# Computed mutational analysis of a 68-residue minibinder against a streptococcal DUF3990 domain

## The target and its site

The target was a DUF3990 domain-containing protein from Streptococcus, possibly one domain of a longer chain.

Target sequence: MIKYQCYHGTGESNSKQIQSSKEFKFTYRSNHWLGQGVYFFINDYDKAEWWAKHNRPNKATSPVVLKCEVELKNSELLDLNTERDLIKLDDFAIDFFESLKREKITIKFKDIHEKNCKVIDMFLKENKGYKAVHRTFNSTKTSLKENGAGFNLLSDQLCIIDQSVIPFEDIELIRLVHEGGKIC

The site combined three surfaces. Target helices supplied Phe96, Leu100 and Met122 alongside the charged residues Asp95, Glu103, Lys125 and Glu126. A target strand ran through Ile105, Ile107 and Lys108. Loops contributed Lys25 to Trp33, together with Gly37, Pro57 and Asn58.

The binder had two helices, a long acidic loop and a short strand near its C-terminus.

Starting design: LIAQLEKILSDPNLSPRVRERLEVMLADAKRIERDYLARKAGADVPDNPDPGADDDDGLPGMTITREN

Predicted starting complex, target first:
């Protein structure tokens, strides 16, 4: 069993809809590198808070952070931080593109992100045991000063493919503190 | 991408495995386009982090600053 402390930045209206419907609604995007699903930051309240305050597509309501613990069997997690799982995905991609080449098919993608998104979406459709995908990304949204300690901030993300693993009854709502002073 | 996939899928001689995979890819591409057009029309879109926004454009050691 693997346990992740997960944080999701959103607006108050969305948080109420999530709690009442027991479903995170999401849209399909070409830059969902971990698949089409619900994205959480792992162990990183500050990143989720930043998203809720500054980077939400809809800012009509006050920012909040949803916190929950997601529990996964090892077989339910595609962990792209591990060589073993990266190789599974890479082997799938090689097989797929070689099969296109054998039929003299060439597909042009807009960019590498579109290509990678399509590959992982197909992989997850063909490997239906996975309920979540994990990867750590480099973050460029850091407030660290230029002359700091020299480490890049990371963005550790979990995409939930199957929302049955989300403990909706145990989701903790964290309202952001007054704009005049405090960050939780 | 949609136009390319529709042209490829019009070939009745595709192997069943390639056809199945490309049909999945086409369905996802169409859904992405519909969701994109809905956002441009001002639809209320559920929040989801943009993982690409947290990474540079694939160049190691490059720093990208974002304003918001």
């Amino acid at each position: 069993m693997i346990k992740y402390q997960c944080y999701h930045g959103t607006g108050e209206s969305n948080s109420k809809q999530i709690q009442s419907s027991k479903e995170f609604k999401f849209t399909y995007r070409s830059n969902h590198w971990l698949g089409q699903g619900v994205y959480f930051f792992i162990n990183d309240y500050d990143k989720a808070e930043w998203w809720a305050k500054h980077n939400r597509p809809n800012k009509a309501t006050s920012p909040v952070v949803l916190k929950c613990e997601v529990e996964l069997k090892n077989s339910e997690l595609l962990d792209l931080n591990t060589e073993r799982d990266l190789i599974k995905l890479d082997d799938f991609a090689i097989d797929f593109f070689e099969s296109l080449k054998r039929e003299k098919i060439t597909i042009k993608f807009k960019d590498i992100h579109e290509k990678n998104c399509k590959v992982i979406d197909m992989f997850l459709k063909e490997n239906k045991g996975y309920k979540a995908v994990h990867r750590t990304f480099n973050s460029t949204k850091t407030s660290l000063k230029e002359n700091g300690a020299g480490f890049n901030l990371l963005s550790d993300q979990l995409c939930i493919i199957d929302q049955s693993v989300i403990p909706f009854e145990d989701i903790e709502l964290i309202r952001l503190v007054h704009e005049g002073g405090k960050i939780c | 991408l949609i136009a390319q996939l529709e042209k490829i899928l019009s070939d009745p001689n595709l192997s069943p495995r390639v056809r199945e995979r490309l049909e999945v890819m086409l369905a996802d591409a169409k859904r992405i386009e519909r969701d994109y057009l809905a956002r441009k029309a001002g639809a209320d879109v559920p929040d989801n982090p943009d993982p690409g926004a947290d990474d540079d454009d694939g160049l190691p050691g490059m720093t990208i600053t974002r304003e918001n």

In this design, helix 2 of the binder lay along the target's helical surface, where Arg21 formed salt bridges with Asp95 and Glu126 and packed on Phe96. Further along, Ile32 and Asp35 met the target loop at Thr27 to Ser30. No complex was measured: both the structures and the rankings below came from computed models of the bound pair, so every outcome is a prediction.

## The chain ends and the Phe96 face

The first variant carried three mutations: aspartate in place of Asn13, glutamate in place of Leu59 and glutamine in place of Arg66. It ranked about the same as the starting design, which remained the baseline. Asn13 had only grazed the target's Glu103, and the other two residues had no steady contact before or after. The modelled pose shifted, but the contacts do not show why this left the ranking unchanged.

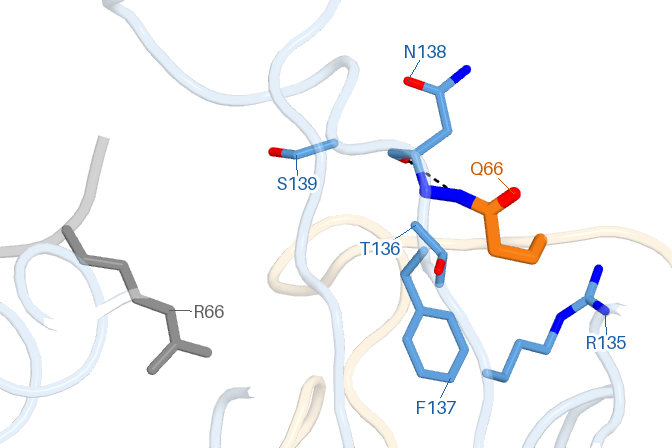
Glutamine (orange) in place of the binder's Arg66 (gray), with the old binder laid onto the new pose and target residues Arg135 to Ser139 in blue. In every panel, a dashed line is a polar contact in that particular model; the text follows the consensus of the predictions, so the two can differ.

The next variant placed valine in place of Arg21, in helix 2. It ranked far better than the baseline and replaced it. Both salt bridges, to Asp95 and Glu126, disappeared, while packing on Phe96 remained. An uncharged side chain may simply suit the space beside this aromatic ring better than arginine does. The whole pose also moved, however, and new contacts formed elsewhere, including Val24 on Met122 and Val45 on Pro57, so the gain may not be local.

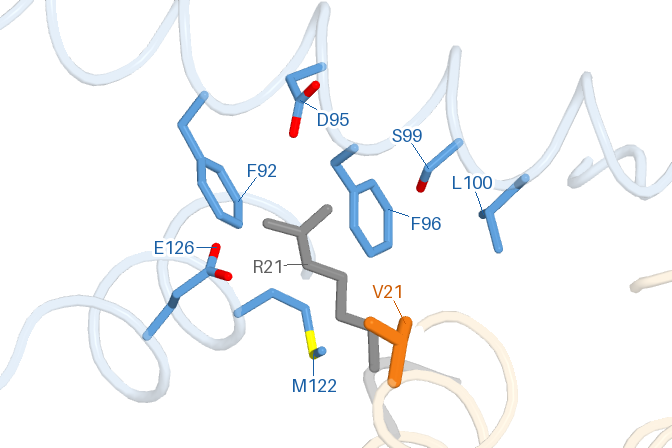
Valine in place of the binder's Arg21, with target residues Phe92, Asp95, Phe96, Ser99, Leu100, Met122 and Glu126.

## Helix 2 and the long loop

On the Val21 baseline, one variant combined tyrosine in place of Met25, leucine in place of Asp44 and serine in place of Asp47. It ranked far worse, and the baseline stood. Asp47 had been bonded to His8, Thr10, Gly11 and Asn14 of the target and packed on Trp51; Ser47 only skimmed Asn14, Lys25 and Pro57. Tyr25 kept Phe96 but gave up Ile107 and Met122, while residue 44 made only slight contact either way. The loss of the charged Asp47 side chain is a plausible cause, though the three mutations were not separated.

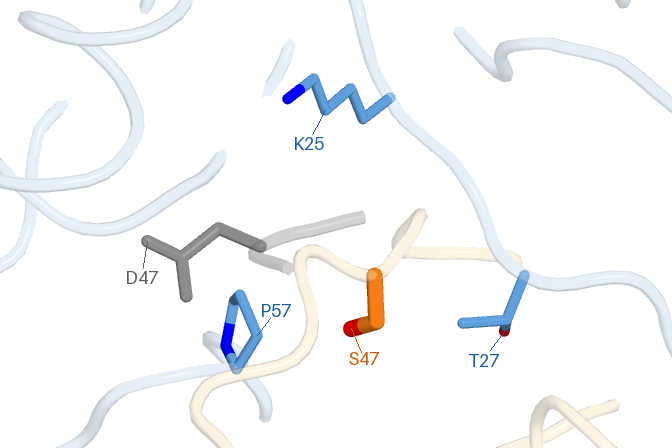
Serine in place of the binder's Asp47, with the old binder laid onto the new pose and target residues Lys25, Thr27 and Pro57.

Threonine in place of Ile32, near the end of helix 2, ranked about the same and was not adopted. Ile32 had packed on the target's Tyr28, Arg29 and Ser30; Thr32 kept the last two. This edge of the site probably tolerates a smaller, more polar side chain.

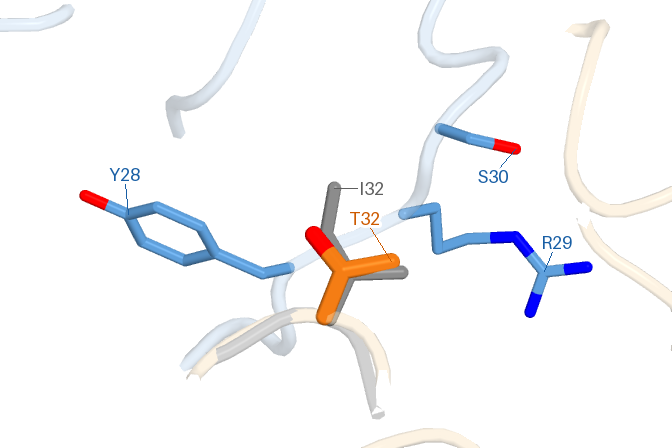
Threonine in place of the binder's Ile32, with target residues Tyr28, Arg29 and Ser30.

Another variant joined valine in place of Ile32, valine in place of Asp35 and arginine in place of Asn48. It ranked worse than the baseline, which was kept. Val32 still covered Tyr28 and Arg29. Val35 could no longer hydrogen-bond to the backbone of Tyr28, and Arg48 no longer bonded to the backbone of Gly37 and Tyr39. Those missing polar contacts probably mattered, but this variant could not divide the blame.

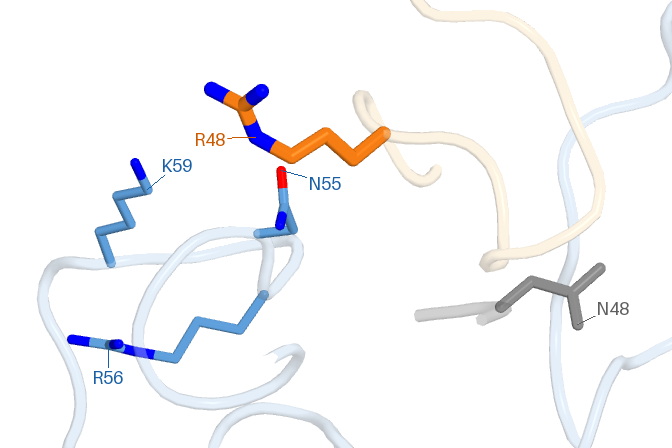
Arginine in place of the binder's Asn48, with the old binder laid onto the new pose and target residues Asn55, Arg56 and Lys59.

Tyrosine in place of Leu59, in the loop, was then tried alone. It ranked about the same, leaving the baseline as it was. Leu59 had only brushed Ser30, Lys110 and Glu114 of the target, and Tyr59 added a hydrogen bond from its own backbone to Ser30. As its side chain gained no steady contact, a neutral result is unsurprising.

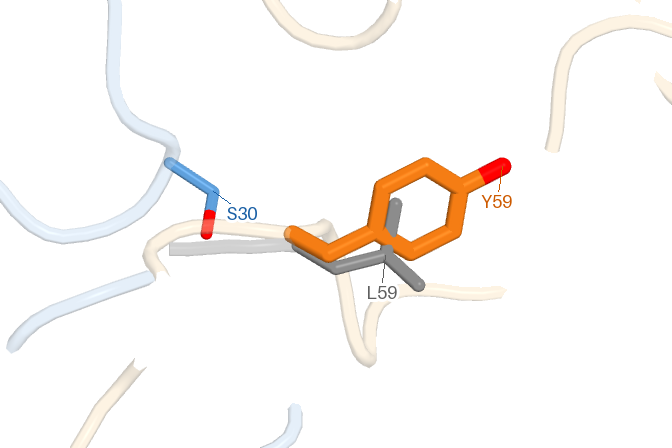
Tyrosine in place of the binder's Leu59, with target residue Ser30.

The same tyrosine in place of Leu59 returned with tyrosine in place of Val21 and lysine in place of Gly61. This variant ranked better, and all three mutations entered the baseline. Tyr21 packed on Phe96 and Met122 and hydrogen-bonded to Glu126, and Lys61 packed on Lys110 while its backbone kept a bond to Glu114. Since Tyr59 alone had changed little, the gain probably involved residue 21, residue 61 or the combination.

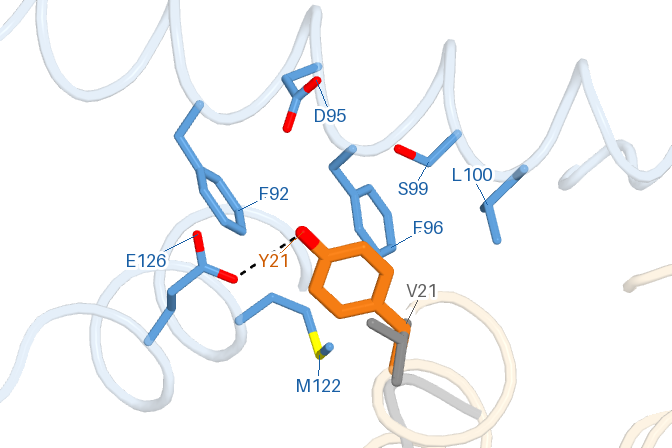
Tyrosine in place of the binder's Val21, with target residues Phe92, Asp95, Phe96, Ser99, Leu100, Met122 and Glu126.

## The loop from residue 44 to residue 46

Three neighbors changed together: asparagine in place of Asp44, threonine in place of Val45 and isoleucine in place of Pro46. The variant ranked worse, and the baseline was retained. Asn44 gained a hydrogen bond to the target's Asn58, and Ile46 traded Phe26 and Thr27 for Asn14, Ile18 and Phe24. Meanwhile, the unchanged Asp47 lost its bonds to Thr10 and Gly11. Disturbance of that neighboring aspartate may have outweighed the new contacts.

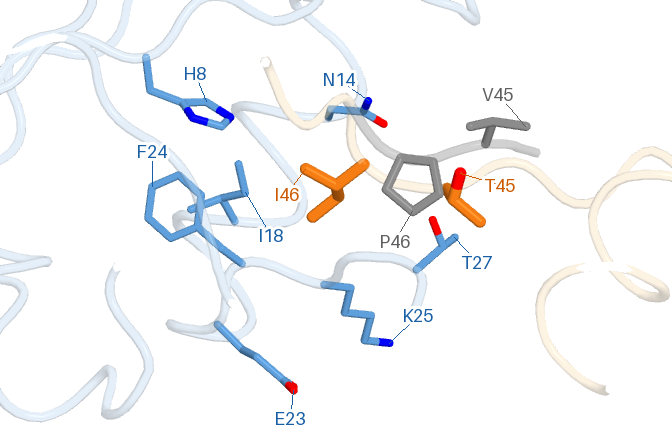
Isoleucine in place of the binder's Pro46 and threonine in place of Val45, with target residues His8, Asn14, Ile18, Glu23, Phe24, Lys25 and Thr27.

## The exposed and buried sides of helix 2

Threonine in place of Tyr21 ranked about the same, so Tyr21 stayed in the baseline. Thr21 still packed on Phe96 but lost Met122 and the hydrogen bond to Glu126. Those extra tyrosine contacts therefore seem to add little to the prediction; being uncharged may be what counts here.

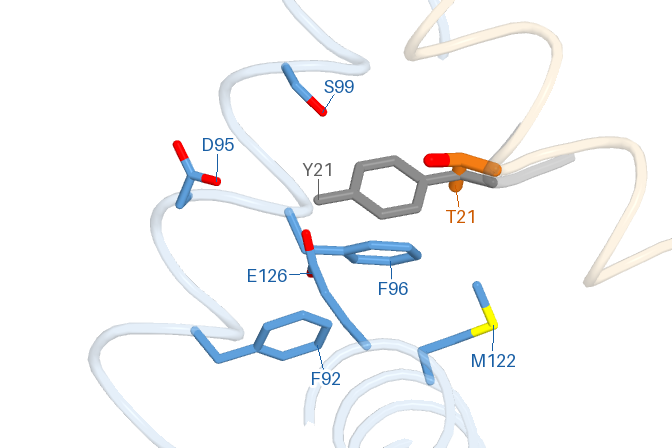
Threonine in place of the binder's Tyr21, with target residues Phe92, Asp95, Phe96, Ser99, Met122 and Glu126.

Histidine in place of Arg31 also ranked level with the baseline and was not carried forward. Both side chains packed on the target's Tyr28, although Asp28 of the binder lost its salt bridge with Lys125. Histidine, being aromatic, can plausibly cover a tyrosine as well as arginine does.

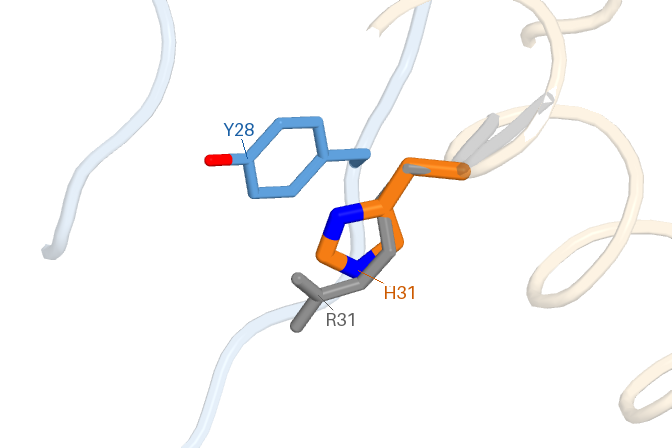
Histidine in place of the binder's Arg31, with target residue Tyr28.

## Asn48 and the target backbone at Gly37 and Tyr39

One variant held histidine in place of Asn48, tyrosine in place of Pro60 and glutamate in place of Asn68. It ranked worse, and the baseline was unchanged. Asn48 had packed on Phe26 and bonded to the backbone of Gly37 and Tyr39, whereas His48 only touched Trp51 lightly. Tyr60 also lost the firm packing of Pro60 on Ser30. The larger histidine may fit poorly, but the other changes cloud the result.

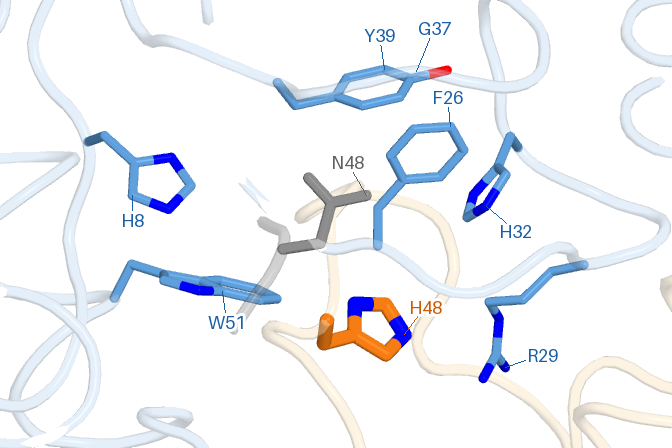
Histidine in place of the binder's Asn48, with target residues His8, Phe26, Arg29, His32, Gly37, Tyr39 and Trp51.

Tryptophan in place of Asn48 tested the position by itself. It ranked worse, and Asn48 was kept. Trp48 packed on Pro57 but lost Phe26 and both backbone bonds, and Asp47 lost several contacts alongside it. A small polar side chain probably suits this spot better than a bulky aromatic one.

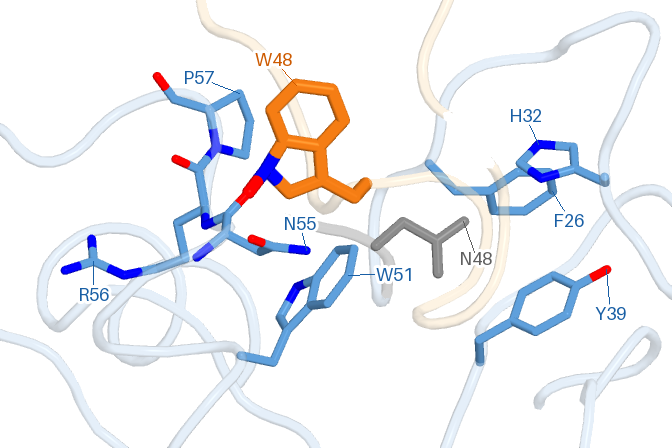
Tryptophan in place of the binder's Asn48, with target residues Phe26, His32, Tyr39, Trp51, Asn55, Arg56 and Pro57.

## Asp50, Asp35 and their surroundings

A further variant combined lysine in place of Leu22, tyrosine in place of Asp50 and leucine in place of Met62. It ranked far worse, so none was adopted. Tyr50 still packed on His32, Trp33 and Tyr39 but lost the hydrogen bonds to His32 and to the backbone of Trp33. Leu62 kept only Phe109 of Met62's four packing partners, and Lys22 packed on Ile105. Losing the acidic group at residue 50 may have contributed, but the mutations were never tested apart.

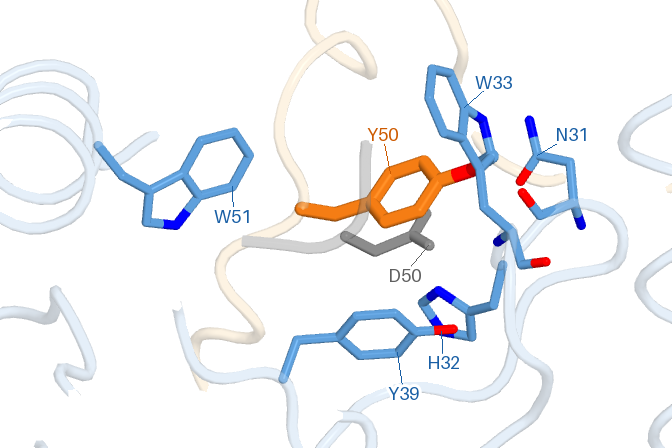
Tyrosine in place of the binder's Asp50, with target residues Asn31, His32, Trp33, Tyr39 and Trp51.

Isoleucine in place of Val24, arginine in place of Asp35 and asparagine in place of Asp57 were tried together. This variant ranked far worse, and the baseline held. Ile24 packed on Met122 and Lys125 just as Val24 had, and residue 57 only grazed Arg29 in both forms. Arg35, however, lost Thr27 and the bond to the backbone of Tyr28. That makes residue 35 the likeliest source of the drop, though not a proven one.

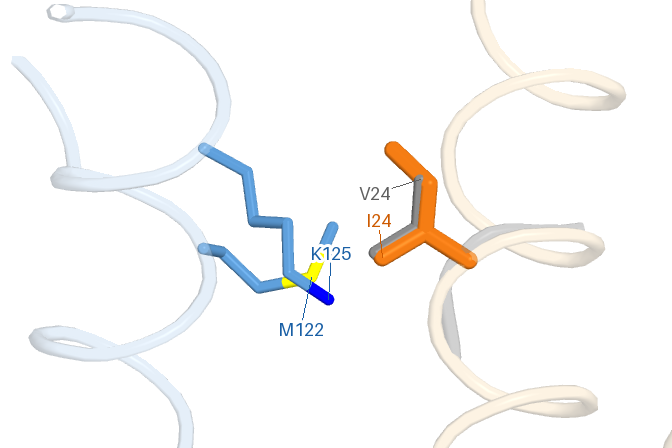
Isoleucine in place of the binder's Val24, with target residues Met122 and Lys125.

## The acidic loop at Lys141 and Asn58

Glutamate in place of Asp54 ranked about the same and was left out of the baseline. Glu54 kept the salt bridge with the target's Lys141 but lost the hydrogen bond to Asn55. Preserving the negative charge was probably enough.

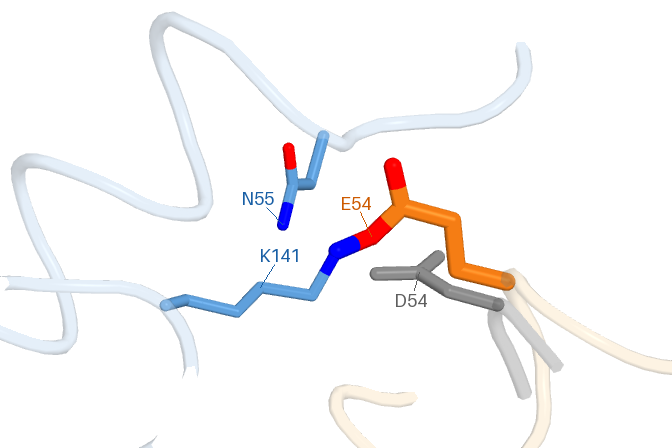
Glutamate in place of the binder's Asp54, with target residues Asn55 and Lys141.

Glutamate in place of Asp44 ranked about the same too, and Asp44 remained. The longer side chain gained a hydrogen bond to Asn58, which Asp44 had only grazed. Small losses elsewhere, such as Glu67 on Lys104, may have offset it.

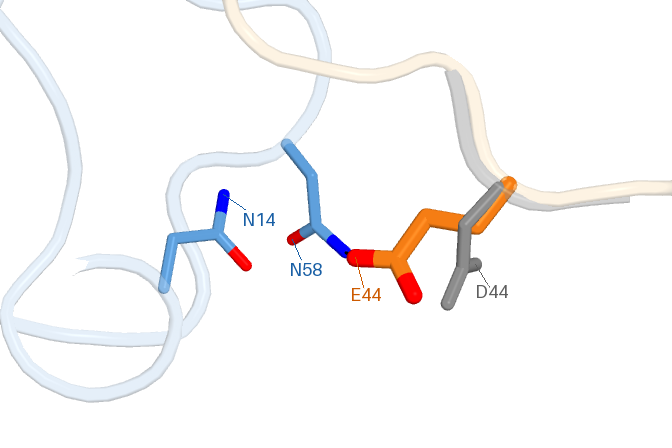
Glutamate in place of the binder's Asp44, with target residues Asn14 and Asn58.

## The best design

The best design overall was the baseline carrying tyrosine at residues 21 and 59 and lysine at residue 61. It ranked far better than the starting design, with a confidently predicted interface.

Final design: LIAQLEKILSDPNLSPRVREYLEVMLADAKRIERDYLARKAGADVPDNPDPGADDDDGYPKMTITREN

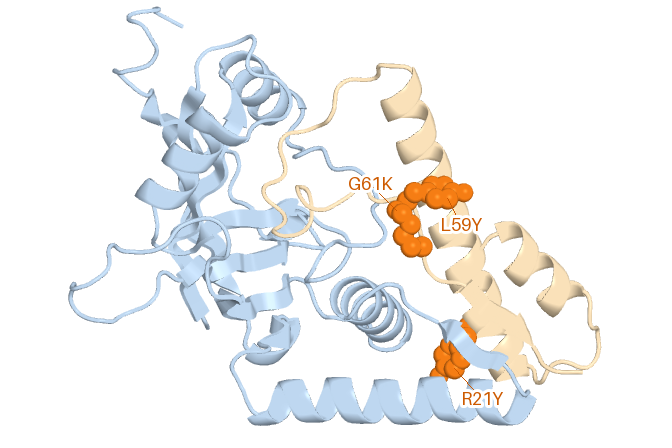
The whole final complex, with the target in pale blue, the binder in pale orange and the side chains that differ from the start as orange spheres.

## What this target wants from a binder

The predictions favor an uncharged side chain at residue 21, against Phe96. Valine ranked far above arginine there, and threonine matched tyrosine, so size seems to matter less than the absence of charge. The salt bridges that arginine formed did not make it the better choice.

In the long loop, they favor a small polar asparagine at residue 48, bonded to the backbone of Gly37 and Tyr39. Arginine, histidine and tryptophan all lost those bonds in variants that ranked worse, and tryptophan did so alone. Aspartate looks valuable at residue 47, facing His8 to Asn14, at residue 50, facing His32 and Trp33, and at residue 35, facing Thr27 and Tyr28. Each was replaced only alongside other mutations, so that advice is less certain. Residue 54 needs a negative charge near Lys141, as far as the one swap there can show.

Other positions appear forgiving: threonine at residue 32, histidine at residue 31, glutamate at residue 44 and tyrosine at residue 59 each changed little alone. The share owed to Lys61 remains open. What the predictions advise against is bulk at residue 48, arginine at residue 21 and any new contact bought by disturbing the loop's polar bonds.